# A nanobody against an integrating conjugative element protein

The surface that this nanobody covered on its target, an integrating conjugative element protein, was made of strands and the loops around them. The strands displayed leucines and a tryptophan, while the loops mixed prolines and other nonpolar residues with charged side chains and exposed backbone.

Target sequence: MNRRRWVTLCICLWWTVGALGAPSQLPDPRALTWALPVHSTRLSPGAVSPRTLKLPGFTPLFLVGHDAASLEWLAKHAQTLQDLGASGLAVEVADAPALRRIQAAAPGLDIWPVSGDDIAERLELEHYPVLITPTGLEQ

Starting nanobody sequence: QWQLVESGGGLVQAGGSLRLSCTASGFTISNYVLGWYRQTAGNEREWVAFILPSPVPIYADSVKGRFTISRDNAKNTVYLQMNSLKPEDTAVYYCAARRPGQYTTSWGQGTPVTVSS

The predicted pose of the binder on its target:
């Protein structure tokens, strides 16, 4: 019996025991490095003009990439975003080091490596960084 | 008592559909990240789908286009609609909840799903 079969059997037994004591946590967004790379074909770095929105019940959401402007914006607004209870999408991120740099700019915020194409289509967004609130877009 | 209660699991033929539900009691889900994990025999545990309070859904590549996560805050419930099921989707499915920016997570006991070929 080769070592690959042994490793598979151990993984199976370990997972069976783990199922009885399965973890009590959702994945940490910092641990989602296997979801990389993330690309958003509808979005690019750039200026965002303020615009009024009507999204009652929408929890504030921000979009950032791995570009220097996004990192500077995120560091500048981190406290405001945290006070709003905002969640973030890292919408253009090539690898784990880039994701860590984004997350390190605002360590108190959840920033998920997720394509922004769906929200960009729905809200006719073209650029990041941007904060989306129930009442509008802010950069 | 704070609880998450899962339902909707079972046995289904390949190509079929199931809808999993997870109802919270003792807290209101409005500001929580909600999601589903699964654990398959012989494979590593994986997350399946999450839904943010802004209800942005996030899917694992293996289920994107086939599974849909949704939330109904008025019913305090999160759903996982599973379509085009494959034998590879056989797993115990766990519901989970946590507040954004916190590490404390609450989750249910799991509901088994078996997809026969």
């Amino acid at each position: 019996m080769n070592r690959r079969r042994w490793v598979t059997l151990c993984i199976c037994l370990w997972w069976t025991v783990g199922a009885l004591g399965a973890p009590s946590q959702l994945p940490d967004p910092r641990a989602l490095t296997w979801a990389l790379p993330v690309h958003s074909t509808r979005l690019s770095p750039g200026a965002v003009s303020p615009r009024t929105l009507k999204l009652p019940g929408f929890t504030p959401l921000f979009l950032v990439g791995h570009d220097a402007a996004s990192l500077e914006w995120l560091a500048k607004h981190a406290q405001t975003l945290q006070d709003l209870g905002a969640s973030g999408l890292a919408v253009e991120v090539a690898d784990a080091p880039a994701l860590r740099r984004i997350q390190a700019a605002a360590p108190g915020l959840d920033i998920w490596p997720v394509s922004g194409d769906d929200i960009a289509e729905r809200l006719e967004l073209e650029h990041y960084p941007v904060l989306i609130t129930p009442t509008g877009l802010e950069q | 008592q704070w609880q998450l209660v899962e339902s909707g699991g079972g046995l289904v033929q390949a190509g079929g559909s199931l809808r999993l539900s997870c109802t919270a009691s003792g807290f209101t889900i409005s500001n929580y990240v909600l999601g589903w994990y699964r654990q398959t025999a012989g494979n590593e545990r994986e997350w399946v789908a999450f839904i943010l309070p802004s209800p942005v859904p996030i899917y694992a590549d293996s289920v994107k286009g086939r599974f849909t996560i949704s939330r109904d805050n008025a019913k305090n419930t999160v759903y996982l609609q599973m379509n085009s099921l494959k034998p590879e989707d056989t797993a115990v499915y766990y519901c989970a909840a946590r507040r954004p920016g916190q590490y404390t997570t609450s989750w249910g006991q799991g509901t088994p799903v078996t997809v026969s070929s």

Residues are numbered sequentially along each chain, without an antibody numbering scheme, and CDR1, CDR2 and CDR3 are the nanobody's variable loops. Each mutant was made from, and compared with, the best design up to that point, called the parent. All structures and binding effects here were computed, and only experiments could confirm them.

## The CDR2 and CDR3 loops

The first mutant had isoleucine in place of Val56 in CDR2, with alanine in place of Pro100 and asparagine in place of Gly101 in CDR3, and it was predicted to bind more tightly. Val56 had rested against the target's Leu89, and the larger isoleucine also reached Leu61, another strand residue. Gly101 had hydrogen-bonded through its backbone to the target's Asp110. Asparagine kept that bond, added a side-chain bond to the backbone of Asp110, and lay against the neighbouring Leu109. An amide suits exposed loop backbone because it can both donate and accept hydrogen bonds.

Position 100 only grazed the target before and after, so the other two mutations seemed the likelier sources of the gain, although none was tested alone and the binder shifted on the surface. All three were carried forward in the new parent.

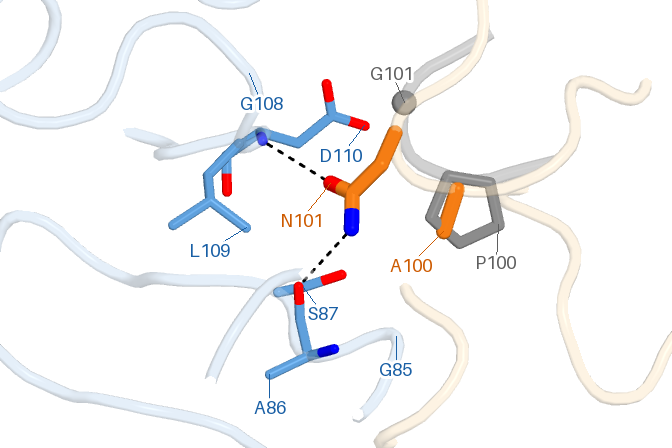
Asparagine in place of Gly101 and alanine in place of Pro100 near the target's Ser87, Leu109 and Asp110, with old side chains gray, new ones orange and target residues blue. Each close-up shows one of several predicted models, with close polar atoms joined by dashes; the discussion ignores those that don't recur across predictions.

Proline in place of Leu52 in CDR2, asparagine in place of Ala100 and glycine in place of Asn101 gave a large predicted loss. In the parent, Leu52 had leaned on the target's Trp112, and Asn101 had held the loop at Asp110. The mutant could not be placed reliably, so its contacts were unknown. Glycine necessarily gave up the amide, and proline, which restricts the backbone, may have distorted CDR2.

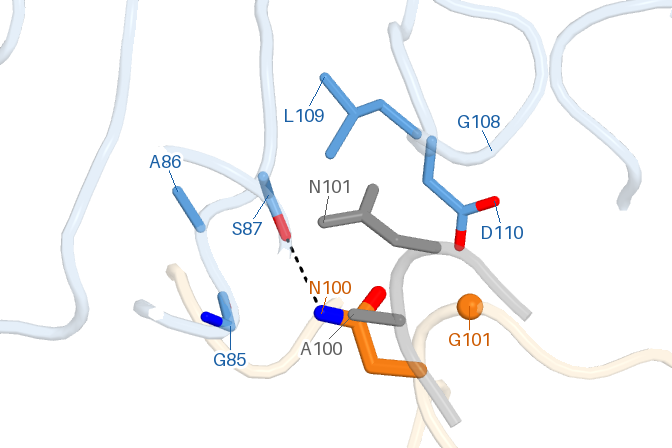
Glycine in place of Asn101 and asparagine in place of Ala100, with the target's Ser87, Leu109 and Asp110.

A mutant confined to CDR2, with methionine in place of Leu52, serine in place of Pro53 and leucine in place of Ser54, was a far poorer predicted binder. The original stretch had covered the target's Trp112, Thr59 and Leu61, but no dependable complex emerged for the new one. Losing a rigid proline while enlarging its small neighbour may have spoiled the loop's fit.

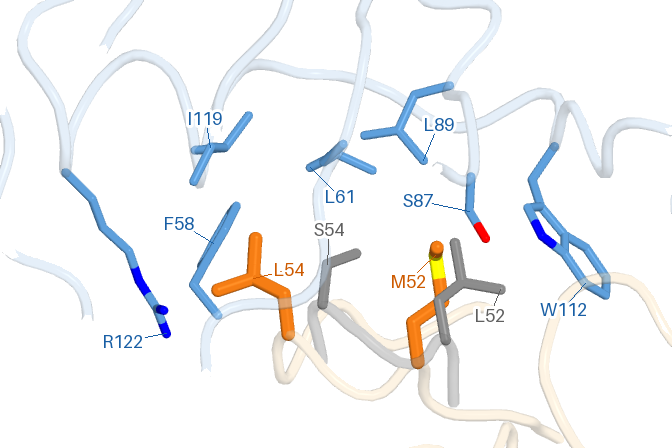
Leucine in place of Ser54 and methionine in place of Leu52, beside the target's Phe58, Leu61, Leu89 and Trp112.

Valine in place of Pro57 in CDR2, together with lysine in place of Asn101 and histidine in place of Tyr103 in CDR3, was predicted to destabilize the complex. Position 57 made no lasting contact in either form. As the binder moved, His103 found a hydrogen bond to the target's Arg30 that the parent lacked, and the binder's Pro55 met the target's Phe58. Lys101, however, only brushed the loop that asparagine had bonded to, a loss that plausibly outweighed both additions.

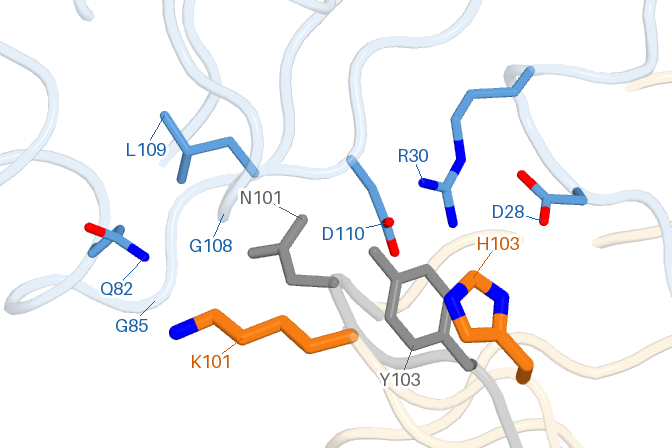
Lysine in place of Asn101 and histidine in place of Tyr103, with the target's Arg30, Gln82, Gly108 and Asp110.

## Around the target's Asp110

With phenylalanine in place of Val33 in CDR1, leucine in place of Pro57 and asparagine in place of Arg98 in CDR3, the nanobody was much less likely to bind, by the model. Val33 had touched the target's Trp112, and Arg98 had formed a salt bridge with its Asp110. The mutant's position was uncertain, but neutral asparagine could not have supplied that charge pairing, and the phenyl ring may have crowded the tryptophan.

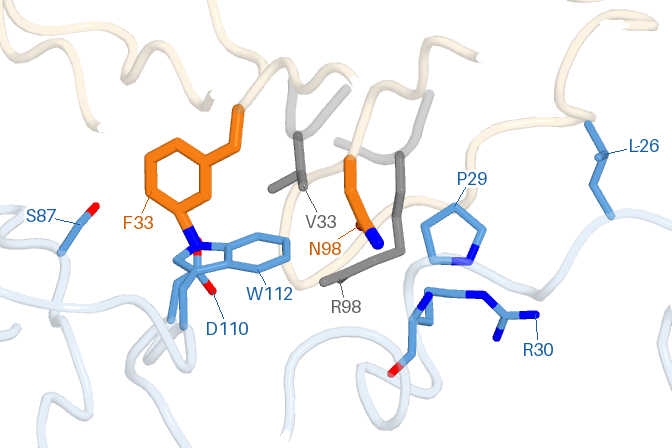
Asparagine in place of Arg98 and phenylalanine in place of Val33, near the target's Leu26, Asp110 and Trp112.

Lysine in place of Arg98 and threonine in place of Asn101 were predicted to weaken binding greatly. Both parent residues had engaged the target's Asp110, and no trustworthy arrangement was found without them. Lysine keeps the positive charge but lacks arginine's broad, flat hydrogen-bonding group, while threonine is polar but has less reach than asparagine. This suggested that the site depended on geometry as well as charge and polarity.

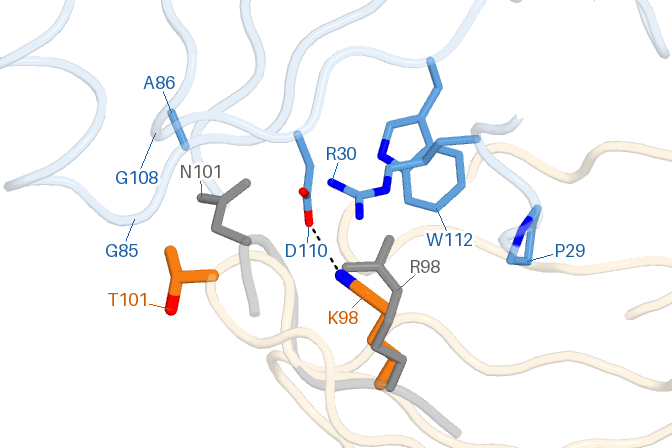
Lysine in place of Arg98 and threonine in place of Asn101, with the target's Ala86, Asp110 and Trp112.

## The nonpolar patch at the target's Trp112

Valine in place of Ile56 and phenylalanine in place of Ile58, both in CDR2, made a poorer predicted binder. Ile56 had sat against the target's Leu61 and Leu89, whereas valine merely skimmed Leu89 and Val114. The new phenylalanine still met the target's Trp112 and Val114, as isoleucine had. The binder shifted, bringing its Arg98 and Thr105 into new contacts with the target's Leu26, but these apparently did not make up for thinner coverage of the strand leucines.

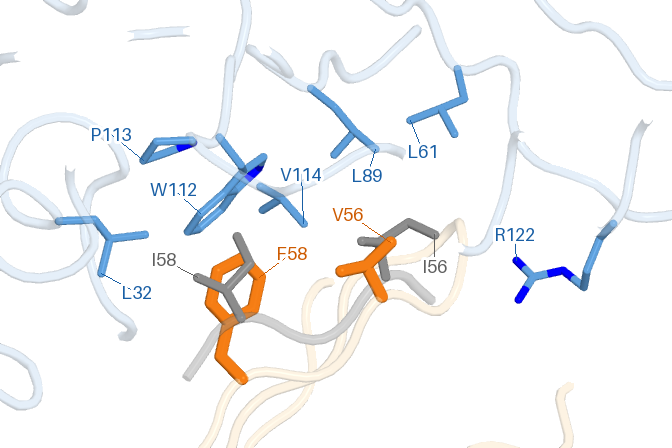
Phenylalanine in place of Ile58 and valine in place of Ile56, with the target's Leu61, Leu89, Trp112 and Val114.

Glutamine in place of Pro53, arginine in place of Ile58 and arginine in place of Asn101 brought a large predicted loss. The replaced residues had contacted the target at Thr59, at Trp112 and Val114, and along the Asp110 loop, respectively. The model settled on no clear binding mode. One likely cost was putting a charge at position 58, where it would have to shed water to face nonpolar partners.

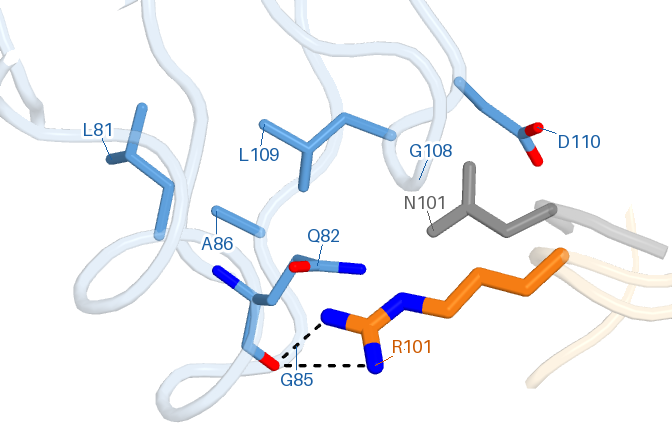
Arginine in place of Asn101, among the target's Gln82, Ala86, Leu109 and Asp110.

Tryptophan in place of Phe50 and tyrosine in place of Leu52, both in CDR2, were predicted to destabilize the complex severely. Phe50 had spanned the target's Leu32 and Trp112, with Leu52 also touching that tryptophan. No reliable contacts could be assigned to the replacements. Larger rings help only where there is space to fill, and these may have exceeded it.

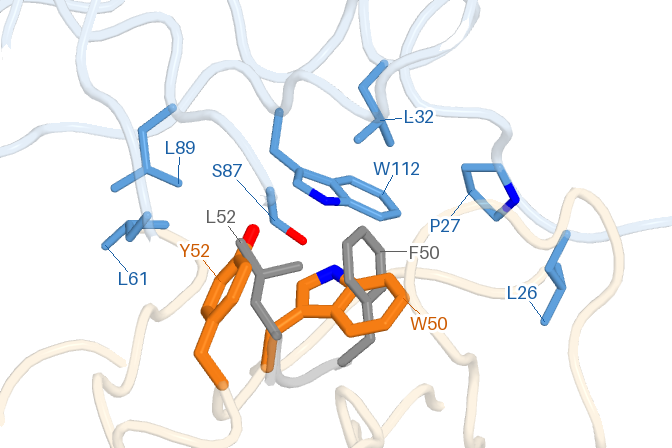
Tyrosine in place of Leu52 and tryptophan in place of Phe50, near the target's Pro27, Leu32 and Trp112.

The mutant with alanine in place of Phe50 and leucine in place of Ile58 was predicted to bind more weakly. Leucine preserved the contacts with the target's Trp112 and Val114, but alanine lost the ring's hold on Leu32 and Trp112, and the binder moved. A methyl group probably left unfilled the space that phenylalanine had occupied.

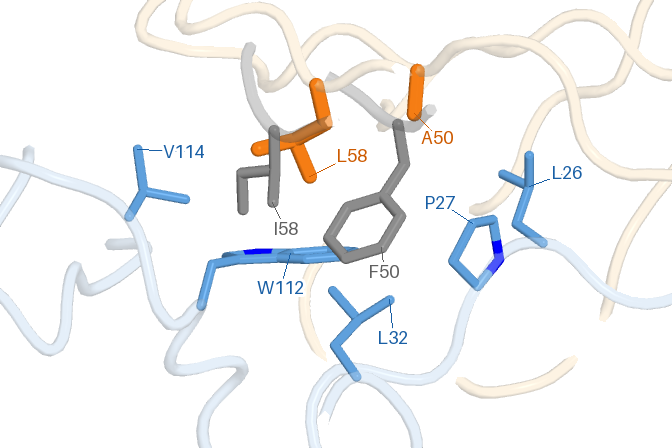
Leucine in place of Ile58 and alanine in place of Phe50, with the target's Leu32, Trp112 and Val114.

Glutamate in place of Gly35 in CDR1, methionine in place of Phe50 and glutamate in place of Ile58 left the nanobody far less likely to bind, by the model. Gly35 had made no consistent contact, while Phe50 and Ile58 had both rested on the target's Trp112. No convincing complex was obtained. Introducing acids near a nonpolar patch while removing an aromatic ring offered a plausible explanation.

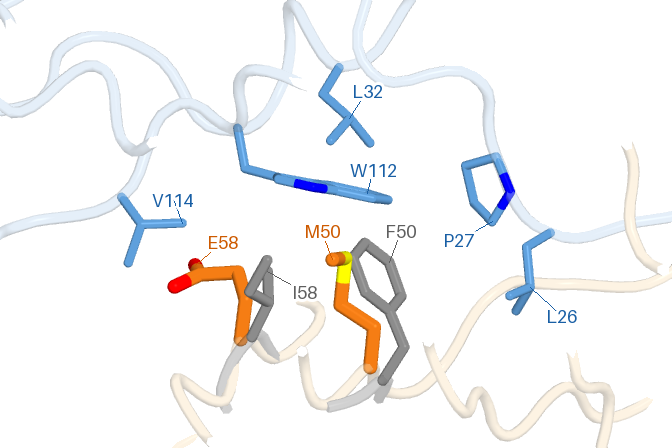
Methionine in place of Phe50 and glutamate in place of Ile58, with the mutant laid onto the parent's pose beside the target's Leu32, Trp112 and Val114.

## The target's strands and their flanking loops

Methionine in place of Pro57, glutamate in place of Arg98 and arginine in place of Ala100 produced a steep predicted loss. Of the original residues, only Arg98 had been firmly engaged, through its salt bridge to the target's Asp110. The mutant's placement was unresolved, but glutamate would be expected to repel that aspartate, and an arginine two positions along did not rescue the design.

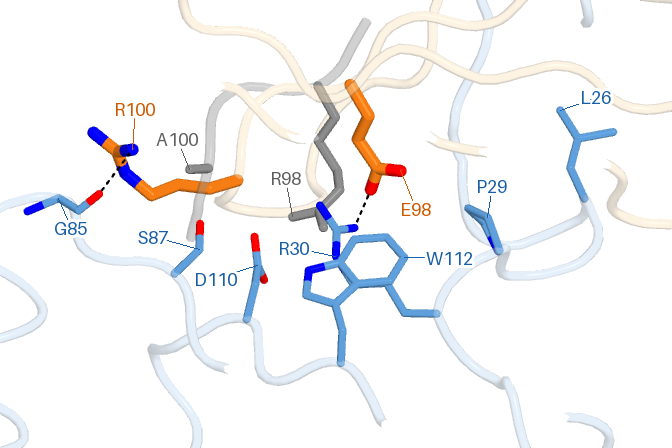
Glutamate in place of Arg98 and arginine in place of Ala100, near the target's Arg30, Ser87 and Asp110.

Isoleucine in place of Leu52 and alanine in place of Ser54 produced a large predicted gain. Isoleucine met the target's Trp112 just as leucine had, and alanine kept serine's contact with the target's Leu61 while giving up Thr59. Elsewhere, the binder's Val33 gained the target's Pro27, and the framework residue Trp47 gained the target's Leu32.

The contacts at the mutated positions did not explain so large a change. Isoleucine branches close to the backbone and may have steadied CDR2, while alanine offered a leucine a small, wholly nonpolar neighbour. Their shares could not be separated, and this double mutant became the parent.

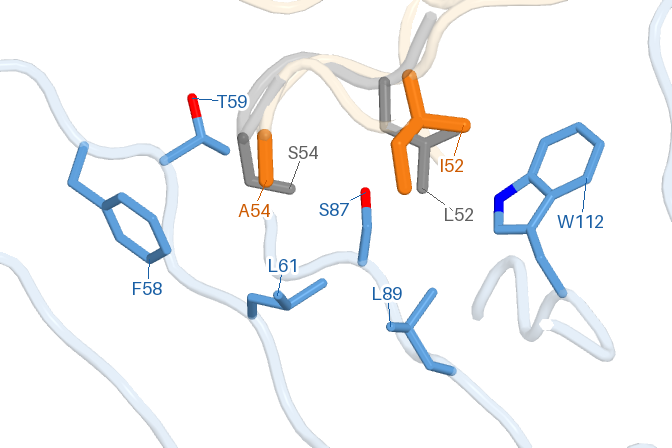
Alanine in place of Ser54 and isoleucine in place of Leu52, with the target's Thr59, Leu61 and Trp112.

Valine in place of Phe50, threonine in place of Pro53 and valine in place of Ile58 made a much poorer predicted binder. Threonine retained proline's contact with the target's Thr59. Val50 still reached the target's Pro27 and Trp112 but missed Leu32, and Val58 only grazed the surface, where isoleucine had covered Trp34, Trp112 and Val114. The binder's Val33 and Arg98 also let go of Pro27, although Val33 and the framework found other contacts nearby. The valines were probably too short to fill the patch.

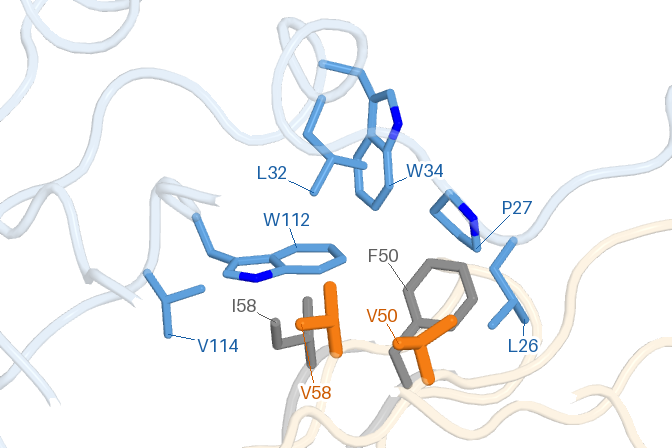
Valine in place of both Phe50 and Ile58, beside the target's Leu32, Trp34, Trp112 and Val114.

## The edge near the target's Leu26

Serine in place of Ala54, phenylalanine in place of Ile58 and proline in place of Tyr103 were predicted to destabilize the complex. Serine stayed against the target's Leu61, while phenylalanine kept Trp112 and Val114 but lost Trp34. Position 103 traded glancing contacts around the target's Leu26 for an equally faint one with Gln25. The binder shifted, making some new contacts but separating its Val33, Trp47 and Ile56 from the target's Pro27, Leu32 and Leu61, respectively. The cost seemed to be spread across the interface.

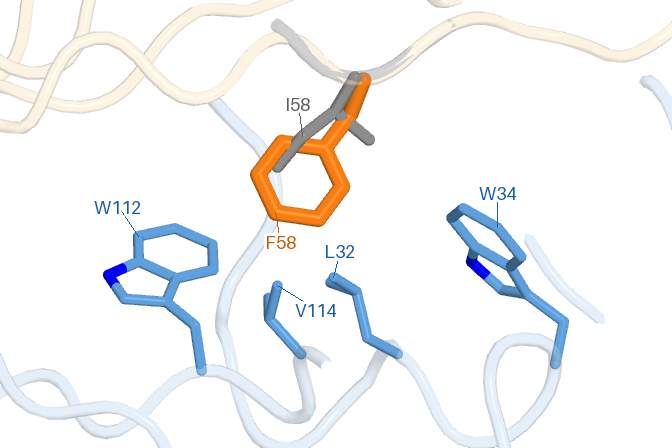
Phenylalanine in place of Ile58, with the parent laid onto the mutant's pose near the target's Trp34, Trp112 and Val114.

Proline in place of Tyr103 and isoleucine in place of Thr105, both in CDR3, led to a predicted loss. Isoleucine lay on the target's Leu26 as threonine had, and proline gave up tyrosine's light touch on the target. Farther away, the binder's Trp47 lost the target's Leu32, and its Ile58 lost the target's Trp34. A change in the shape of CDR3 may have been transmitted across the interface, since the local contacts explained little.

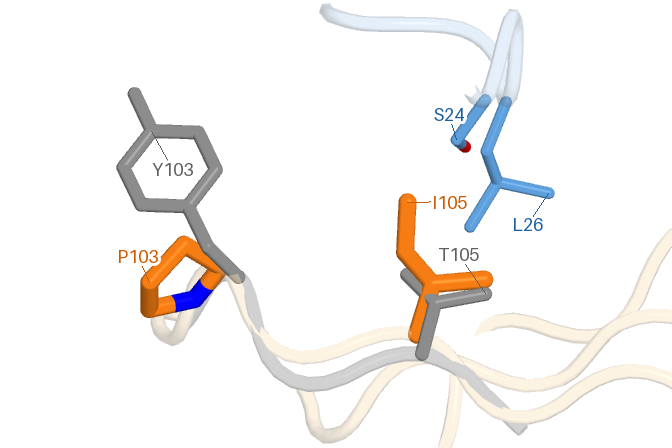
Isoleucine in place of Thr105 and proline in place of Tyr103, with the parent laid onto the mutant's pose by the target's Ser24 and Leu26.

## The Trp112 patch and the Asp110 loop together

With valine in place of Phe50, tryptophan in place of Ile52 and arginine in place of Asn101, the nanobody was predicted to bind far more weakly. Phe50 and Ile52 had shared the target's Trp112, and in this parent Asn101 had bonded to the target's backbone at both Ala86 and Asp110. The mutant could not be positioned with confidence. Because an earlier mutant with Val50 had still given a defined complex, the bulky tryptophan or the long arginine probably added to the damage.

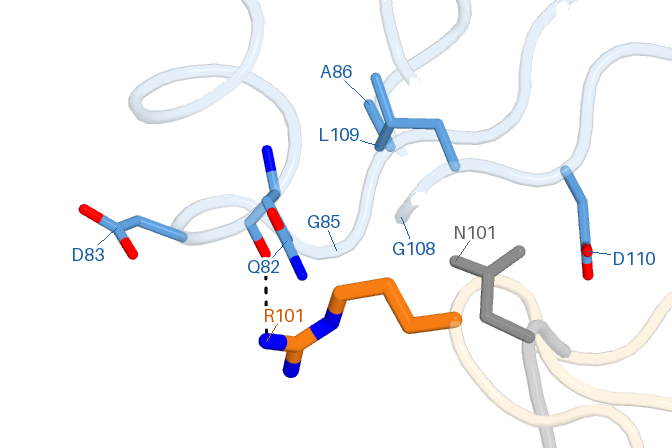
Arginine in place of Asn101, with the target's Gln82, Asp83, Ala86 and Asp110.

Serine in place of Ala54, phenylalanine in place of Ile58 and glycine in place of Asn101 were predicted to destabilize the complex greatly. Serine exchanged contact with the target's Leu61 for a hydrogen bond to the backbone of Thr59, and phenylalanine kept only Val114 among isoleucine's partners. Glycine retained the backbone bond to the target's Asp110 but lost asparagine's other interactions, and the binder slid out of contact with the target's Leu32 at Trp47 and Phe50. The same mutations at 54 and 58 had cost less alongside Pro103, which suggested that Asn101 mattered more than Tyr103.

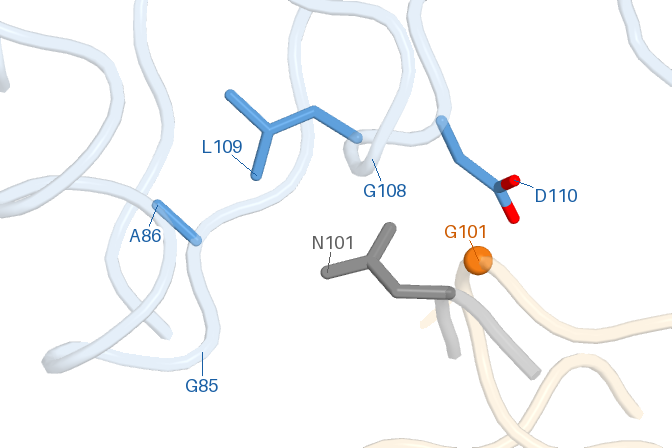
Glycine in place of Asn101, near the target's Ala86, Leu109 and Asp110.

## The interface as a whole

The best design was the parent that carried Ile52, Ala54, Ile56, Ala100 and Asn101. It was a far better predicted binder than the starting nanobody, although its interface was modelled with only moderate confidence.

Final nanobody sequence: QWQLVESGGGLVQAGGSLRLSCTASGFTISNYVLGWYRQTAGNEREWVAFIIPAPIPIYADSVKGRFTISRDNAKNTVYLQMNSLKPEDTAVYYCAARRANQYTTSWGQGTPVTVSS

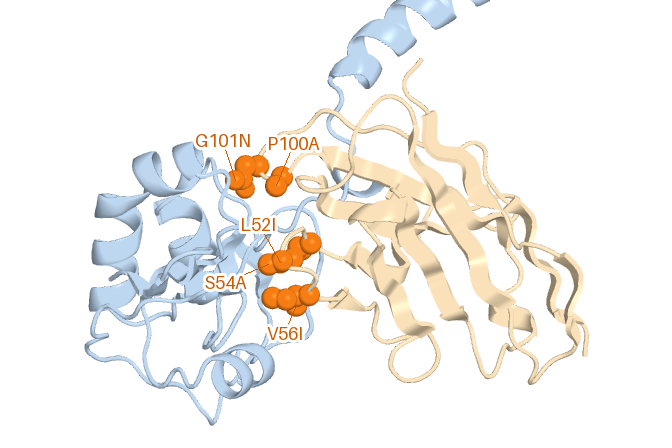
The whole final complex, with the target pale blue, the binder pale orange and the side chains that differ from the start as orange spheres.

The predictions favored a closely fitted nonpolar surface around the target's Trp112, supplied by the binder's Val33, Phe50, Ile52 and Ile58. Beside it, they favored proline at 53 against the target's Thr59, a small alanine at 54 against Leu61, and isoleucine at 56 across Leu61 and Leu89. The binder's Tyr37, Trp47 and Thr105 extended this cover onto the target's loop from Leu26 to Trp34. At the target's Asp110, the preferred partners were arginine at 98 for the salt bridge and asparagine at 101 for hydrogen bonds to the backbone.

Since mutations always came in groups, the cautions for single positions remained inferences. The predictions disfavored either shrinking or enlarging Phe50, putting proline or a large ring at 52, and giving 58 a charged, aromatic or shorter side chain. They also went against proline at 103 and every replacement tried for Arg98 or Asn101, even chemically similar ones. Overall, they favored nonpolar side chains sized to the strand surface, bordered by polar groups with the reach and shape to meet the adjoining loop.